The target is transcription elongation factor 1 homolog.

Target sequence: TKHPPPVQMGRRKSKRKPPPKKKMTGNLDTQFTCPFCNHEKSCDVKMERTRNTGIISCSVCLEEFQTPITYLSEPVDVYSDWIDACEAANQ

Starting minibinder sequence: GIILEFFRAVKKAKSSEEAMRTYMEFAMRVIRDAMREIRRVIRAGSGHVAATIRSIIEKARADIETMRLLMLKQMRLIEEERRARERAHG

Predicted starting complex, target first:
Amino acid sequence: TKHPPPVQMGRRKSKRKPPPKKKMTGNLDTQFTCPFCNHEKSCDVKMERTRNTGIISCSVCLEEFQTPITYLSEPVDVYSDWIDACEAANQ
Amino acid sequence: GIILEFFRAVKKAKSSEEAMRTYMEFAMRVIRDAMREIRRVIRAGSGHVAATIRSIIEKARADIETMRLLMLKQMRLIEEERRARERAHG
């Protein structure tokens, strides 16, 4: 029997990168269910704080909405504003 | 849909407890409806049963998360109104 010093048979992986599946931005984690087409994770919110503008769009039905934001605004506030605007238009 | 119905209901909540109760009621509806749909898919026995079931579960999870975020927003608004009322009152 041989007992060499621990030969790391798990040689460092080759230079091939592992498949990283993680999205790294929190903005992309704020996907919402579209209130119109009801498709999950179809609505993306972009908070363009340098322009004080929140933009939400659905990748399935292609509806889009913009609203002013402040530095305290969160993506859910843009989503909520979109729903409120649609409800107001339906009255 | 269920998100719009929840949105209207949760805006009527006047306390954080009421907002949470509304959220839990709607979340249970989403879960119940998803389980019903899963049973229907299994009975139909069509191709891609596993993928369809995964899609149903993901939809339910996403809807529940959307409703949770709306609940938290309403709780924030309720607390802001309470503090404003306290300042005016005293």

Structures and outcomes here are all computed: prediction, not laboratory measurement, settles every verdict.

## Trial 1: R76→H

Problem: R76, on the binder's third helix, forms salt bridges with target E74 and D77. How would you classify the predicted effect of R76→H on affinity: enhancing, neutral or detrimental?

Solution: Detrimental, so the starting design remains the baseline. The variant cannot be placed reliably on the target. Histidine is shorter than arginine and mostly uncharged, which probably makes it a poor partner for these acidic residues.

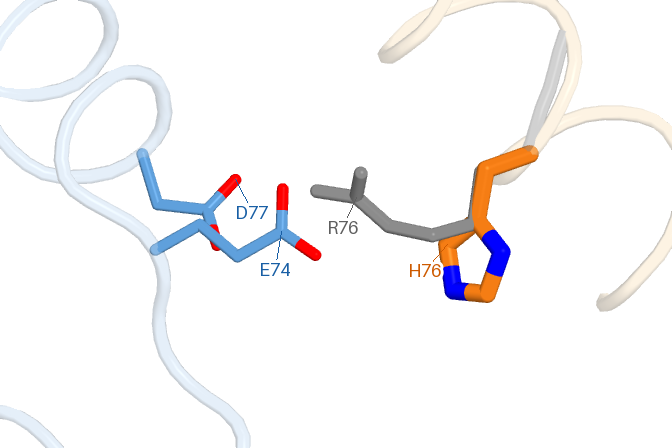
R76→H laid onto the baseline pose near target E74 and D77, with the old side chain gray, the new one orange and target residues blue. Each close-up shows one of several predicted models, with close polar atoms joined by dashes; the discussion ignores those that don't recur across predictions.

## Trial 2: K73→R

Problem: A turn earlier, binder K73 forms a salt bridge with target D77 and rests against S80. Does K73→R leave predicted binding unchanged?

Solution: No, predicted binding rises sharply, and this variant becomes the baseline. R73 keeps the salt bridge, lies against target V76, D77 and S80, and hydrogen-bonds to S80. Binder L70 also gains contact with target V76. Arginine's broad guanidinium group seems able to serve the acid and the hydroxyl together.

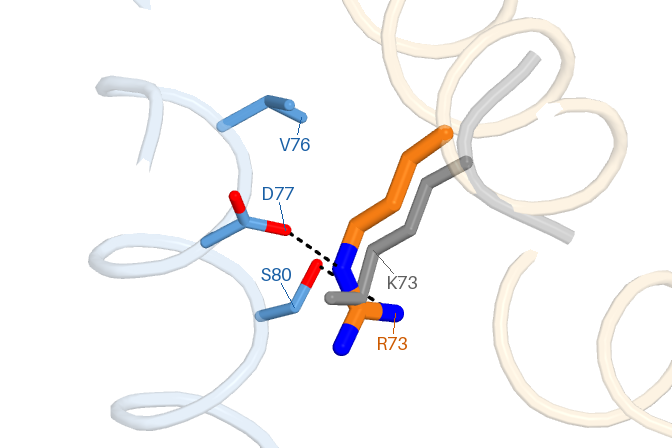
K73→R beside target V76, D77 and S80.

## Trial 3: L69→I

Problem: Binder L69, also on helix 3, sits against the hydrophobic target residues F32 and V76. Would you rate L69→I as positive, negative or null for predicted affinity?

Solution: Most likely negative, and strongly so; the baseline keeps L69. Isoleucine touches the same residues, so the contacts do not explain the loss. Its branching close to the backbone may suit the helix less well.

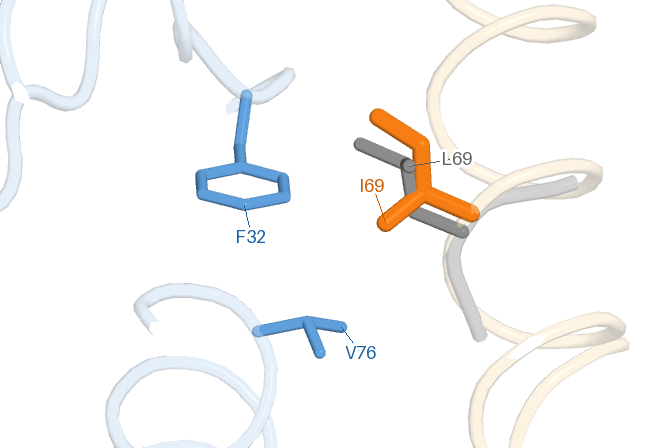
L69→I beside target F32 and V76.

## Trial 4: F7→Y

Problem: On the binder's first helix, F7 lies against target S80, I83 and D84. If we introduce F7→Y, should we expect the binder to improve?

Solution: Yes, an improvement is expected, and Y7 joins the baseline. The ring keeps its neighbours and adds a hydrogen bond to target D84. The new hydroxyl probably accounts for the gain, giving the carboxylate a donor without sacrificing packing.

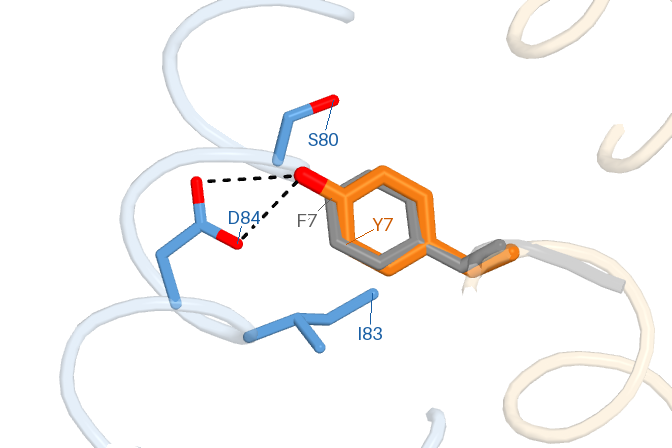
F7→Y beside target S80, I83 and D84.

## Trial 5: Y7→L

Problem: Binder Y7 now covers target S80, I83 and D84 and hydrogen-bonds to D84. Which tag fits the prediction for Y7→L: better, worse or tie?

Solution: Worse, by a wide margin, so Y7 stays. No dependable bound arrangement emerges. Leucine is hydrophobic but lacks the flat ring and the hydroxyl, which suggests that hydrophobicity alone is not enough here.

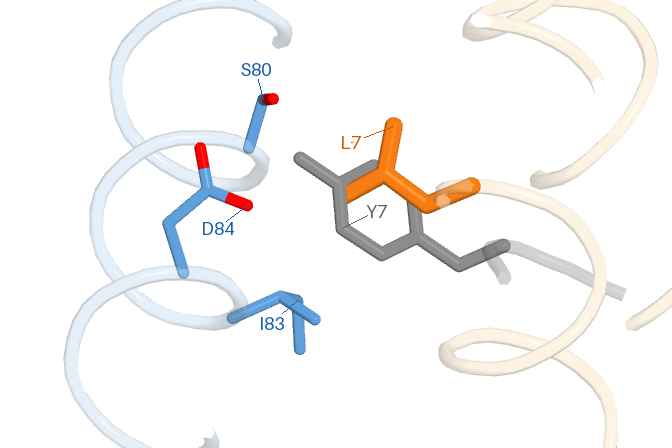
Y7→L with target S80, I83 and D84.

## Trial 6: L69→K

Problem: Binder L69 makes nonpolar contact with target F32 and V76. Is the modelled effect of L69→K on affinity enhancing, neutral or detrimental?

Solution: Enhancing, and K69 is carried forward. Lysine still touches target F32 and V76, adds contact with D29, and hydrogen-bonds to the backbone of L28 and Q31. Its carbon chain apparently stands in for leucine while its amino group reaches carbonyls beyond the hydrophobic patch.

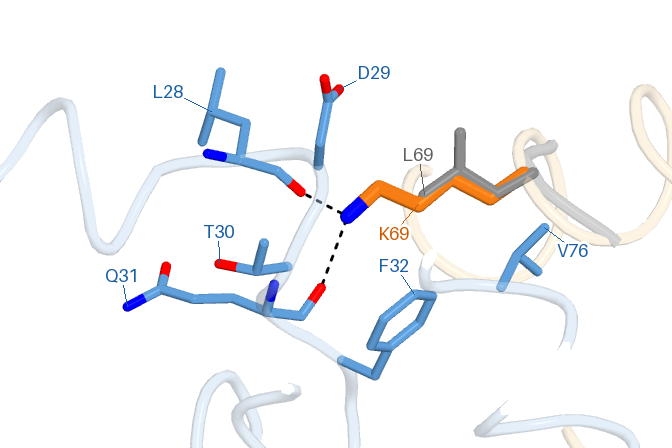
L69→K among target L28, D29, Q31, F32 and V76.

## Trial 7: T66→Q

Problem: T66, on binder helix 3, nestles against target F32 and Y79 and hydrogen-bonds to the backbone of T33. Does T66→Q leave computed binding where it is?

Solution: No, computed binding drops steeply, and the baseline stands. The complex is too uncertain to read contacts from. Glutamine can form hydrogen bonds, but it may be too long for a site so near the target's backbone.

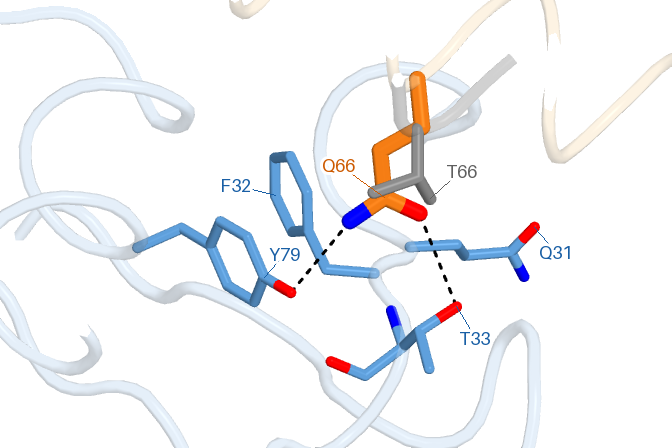
T66→Q near target F32, T33 and Y79.

## Trial 8: R73→Q

Problem: Binder R73 touches target V76, pairs with D77 and hydrogen-bonds to S80. Is R73→Q positive, negative or null for predicted affinity?

Solution: Strongly negative, most likely, so R73 remains. The prediction cannot settle how this variant sits. Glutamine is polar but shorter and neutral, and losing the charge opposite target D77 is a plausible cause.

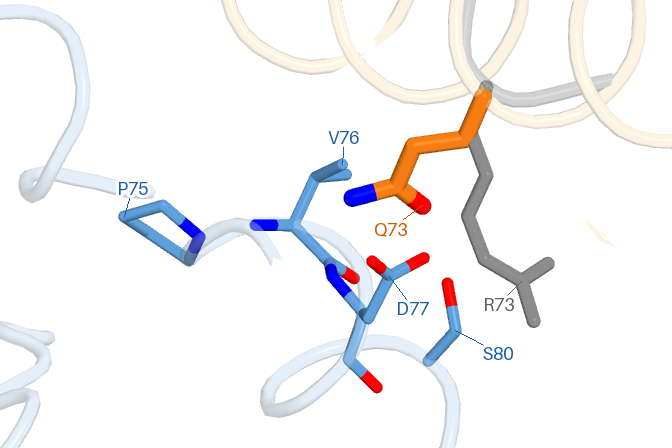
R73→Q laid onto the baseline pose near target V76, D77 and S80.

## Trial 9: R76→D

Problem: Binder R76 pairs with the carboxylates of target E74 and D77. Should we expect R76→D to improve the design?

Solution: No, expect a large decline; the baseline keeps R76. There is no trustworthy placement to inspect. Aspartate would bring a negative charge toward an acidic patch, presumably replacing attraction with repulsion.

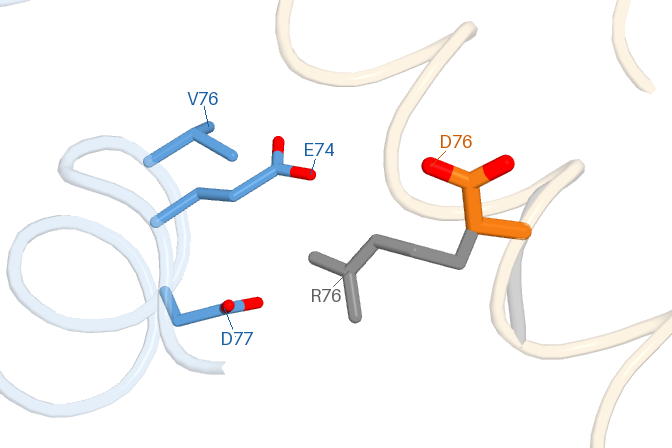
R76→D laid onto the baseline pose near target E74, V76 and D77.

## Trial 10: K11→H

Problem: K11, on binder helix 1, forms a salt bridge with target D84. Would you tag K11→H better, worse or tie?

Solution: Much worse in the prediction, so K11 stays. H11 makes no consistent contact with the target. Binder Y7 gains a hydrogen bond to the backbone of target S80, while binder E58 stops packing against target K41. Histidine likely lacks the reach and charge to hold target D84.

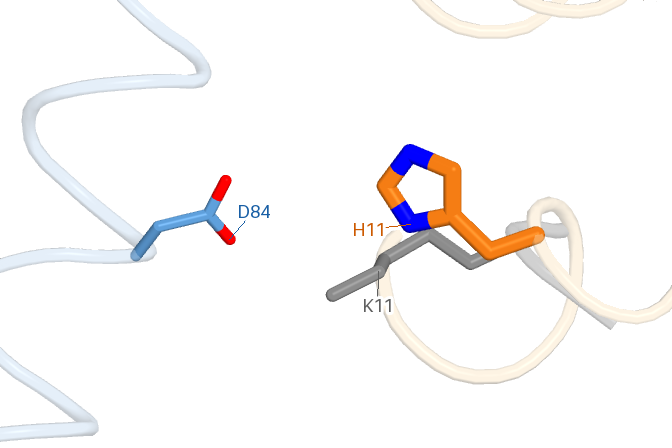
K11→H beside target D84.

## Trial 11: K69→I

Problem: Binder K69 hydrogen-bonds to the backbone of target L28 and Q31 and touches D29, F32 and V76. How should we classify K69→I for predicted affinity: enhancing, neutral or detrimental?

Solution: Severely detrimental, and K69 is retained. I69 touches only target F32 and V76, and binder E58 loses its packing with target K41. The missing hydrogen bonds probably matter, though isoleucine also falls far behind leucine in trial 3, so shape may contribute.

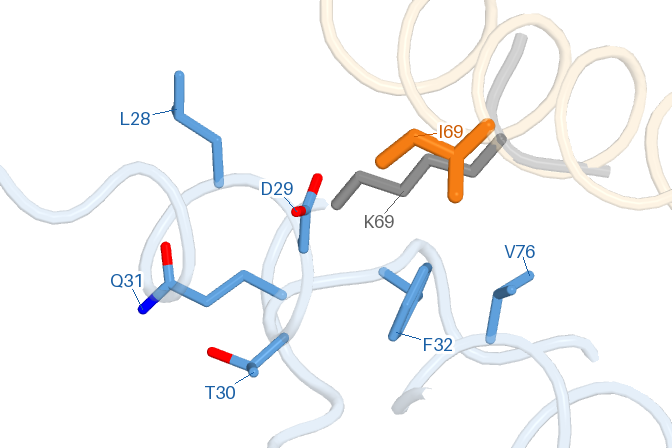
K69→I among target L28, D29, Q31, F32 and V76.

## Trial 12: Y7→K

Problem: Binder Y7 rests on target S80, I83 and D84, donating a hydrogen bond to D84. Is modelled binding the same after Y7→K?

Solution: No, modelled binding falls a long way, and Y7 stays. The variant's position on the target is unresolved. Lysine could in principle pair with target D84, but like leucine it has no ring, which again points to a need for aromatic packing.

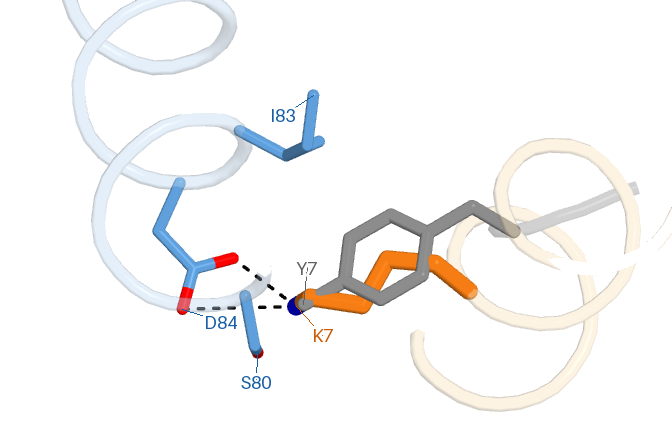
Y7→K with target S80, I83 and D84.

## Trial 13: T66→N

Problem: Binder T66 combines a hydrogen bond to the backbone of target T33 with packing against F32 and Y79. How do you rate T66→N for computed affinity: positive, negative or null?

Solution: Most likely very negative, so the baseline holds. N66 keeps the hydrogen bond and target F32 but loses Y79, and binder E58 no longer packs against target K41. A polar amide probably cannot replace threonine's methyl group beside the aromatic rings.

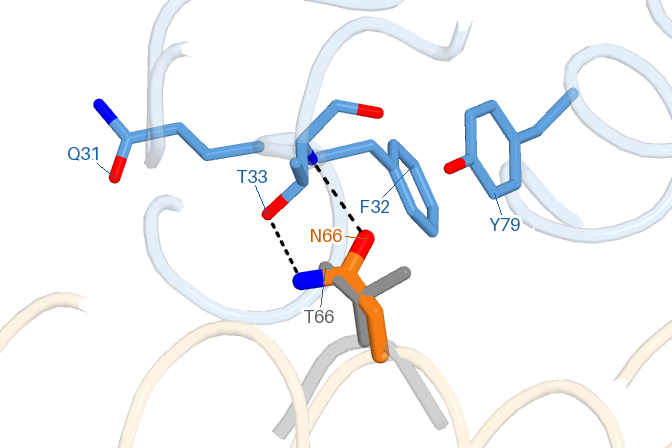
T66→N near target F32, T33 and Y79.

## Trial 14: L70→E

Problem: L70, on binder helix 3, leans against target V76 and Y79. If we make L70→E, should we expect a better design?

Solution: No, expect a steep decline; L70 remains. The prediction offers no reliable complex. Glutamate would press a charge onto a largely nonpolar surface, likely paying to shed water with no positive partner in return.

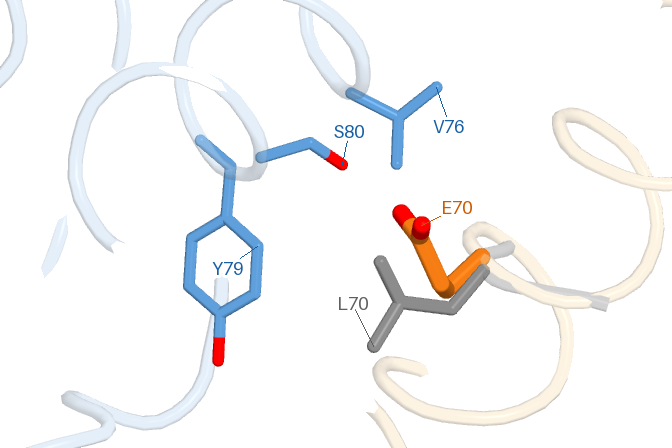
L70→E laid onto the baseline pose near target V76, Y79 and S80.

## Trial 15: T66→S

Problem: Binder T66 meets the rings of target F32 and Y79 and hydrogen-bonds to the T33 backbone. Is T66→S predicted to be better, worse or a tie?

Solution: Far worse, so T66 stays. Serine preserves the hydrogen bond but loses the rings. Packing also disappears between binder L4 and target P35 and I83, and between binder E58 and target K41. Since serine is threonine without its methyl group, that group probably helps seat the wider interface.

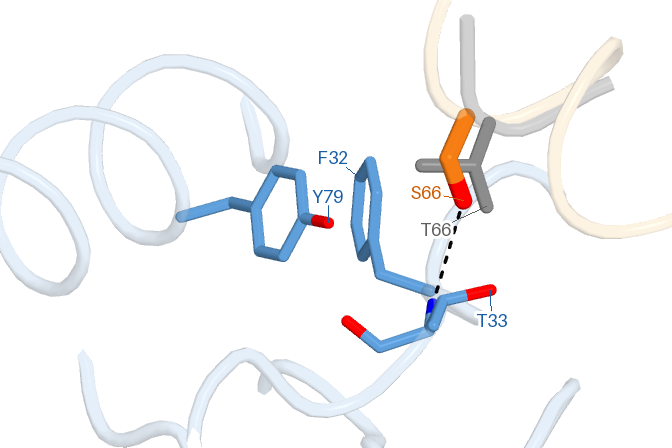
T66→S near target F32, T33 and Y79.

## Trial 16: R73→A

Problem: Binder R73 spans target V76, D77 and S80, making both charged and hydrogen-bonded contacts. Would you class R73→A as enhancing, neutral or detrimental for expected affinity?

Solution: Heavily detrimental, and the baseline is unchanged. The modelled placement is too doubtful to interpret. Alanine suits a helix, but its lone methyl presumably cannot make up for arginine's reach and polar interactions.

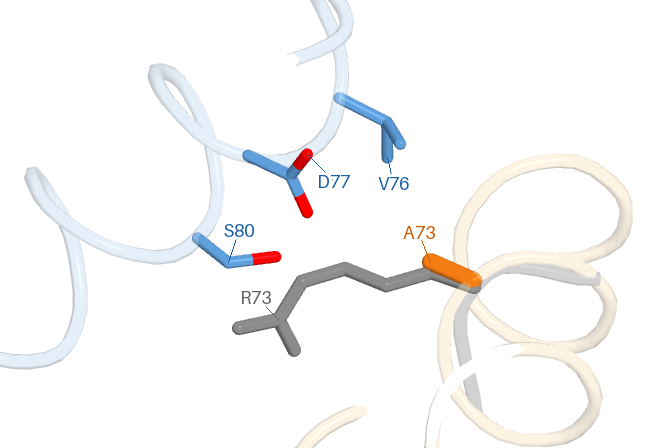
R73→A laid onto the baseline pose near target V76, D77 and S80.

## Trial 17: R73→N

Problem: Binder R73 holds target D77 by a salt bridge and S80 by a hydrogen bond, while touching V76. Does R73→N leave predicted binding unchanged?

Solution: No, predicted binding goes down greatly, so R73 is kept. No convincing bound structure appears. Asparagine, like glutamine and alanine, is shorter and uncharged, suggesting that this position needs length and positive charge.

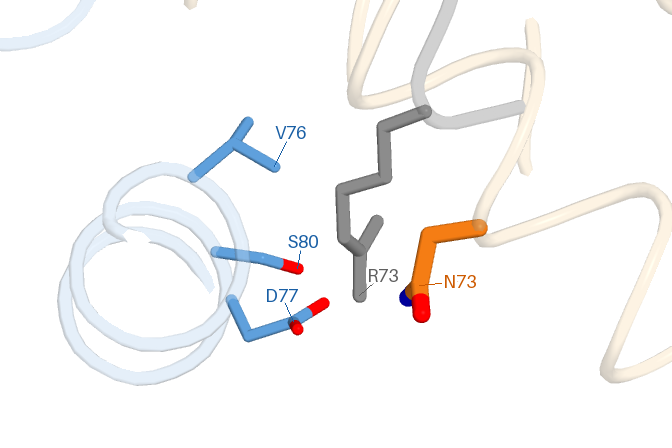
R73→N with target V76, D77 and S80.

## Trial 18: K69→Q

Problem: Binder K69 runs past target D29, F32 and V76 and hydrogen-bonds to the backbone of L28 and Q31. Is K69→Q positive, negative or null for modelled affinity?

Solution: Markedly negative, most likely; K69 stays. Q69 keeps only target F32 and V76, and the packing of binder E58 against target K41 is lost. The shorter, neutral amide apparently cannot engage the carbonyls that lysine reaches, and may suit the nonpolar patch less well than leucine.

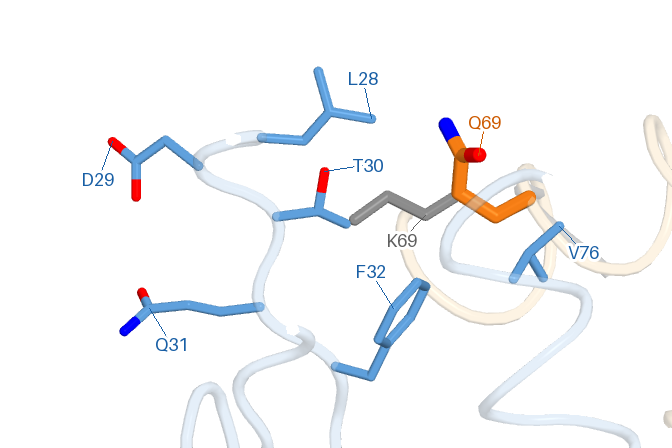
K69→Q among target L28, D29, Q31, F32 and V76.

## Trial 19: L4→Y

Problem: L4, early in binder helix 1, touches target P35 and I83. Should we expect an improvement from L4→Y?

Solution: No, a large decline is expected, and L4 remains. Y4 keeps target I83 but loses P35. Binder K59 gains packing with target N38, while binder E58 and K69 lose theirs with target K41 and V76, respectively. The bulkier ring may shift how the whole binder sits.

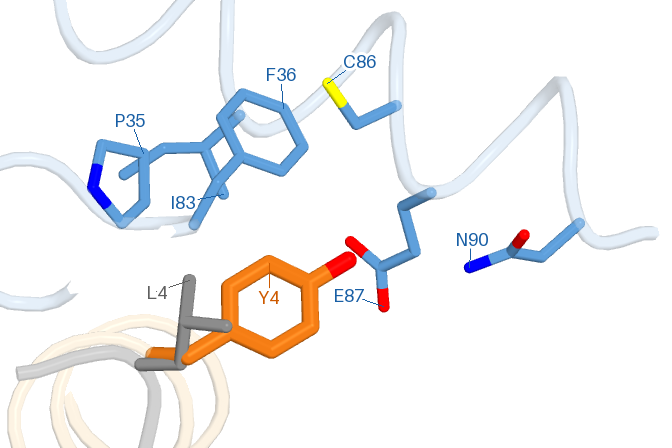
L4→Y among target P35, F36, I83, C86, E87 and N90.

## What this target wants

The best design overall carries K73→R + F7→Y + L69→K and is predicted to bind far better than the start.

Final sequence: GIILEFYRAVKKAKSSEEAMRTYMEFAMRVIRDAMREIRRVIRAGSGHVAATIRSIIEKARADIETMRKLMLRQMRLIEEERRARERAHG

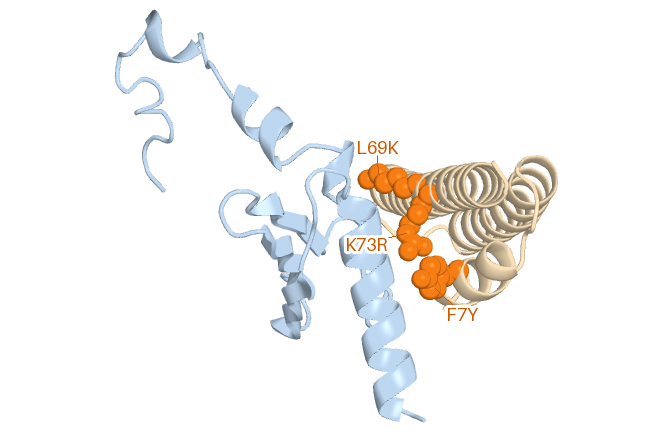
The whole final complex, with the target pale blue, the binder pale orange and side chains that differ from the start as orange spheres.

The predictions favor long, positively charged side chains opposite the target's acids. Binder R76 faces target E74 and D77, binder R73 engages target D77 and S80, and binder K11 pairs with target D84. At position 73, arginine does far better than lysine, so shape appears to count alongside charge. Binder R8 and E58 also form modelled salt bridges, with target E87 and K41 respectively, though no trial tests them.

They also favor side chains that pack and hydrogen-bond at once. Binder position 7 prefers tyrosine, with its ring against target I83 and its hydroxyl at D84. Position 66 prefers threonine, which meets target F32 and Y79 while bonding to the T33 backbone. Position 69 prefers lysine, which crosses target F32 and V76 to reach the backbone of L28 and Q31. Binder L4 and L70 supply hydrophobic packing.

The predictions argue against shortening or neutralizing the tested basic residues, placing an acid at binder position 70 or 76, removing the ring at 7 or putting tyrosine at 4. Even changes that look conservative, such as T66→S and L69→I, carry a large predicted cost.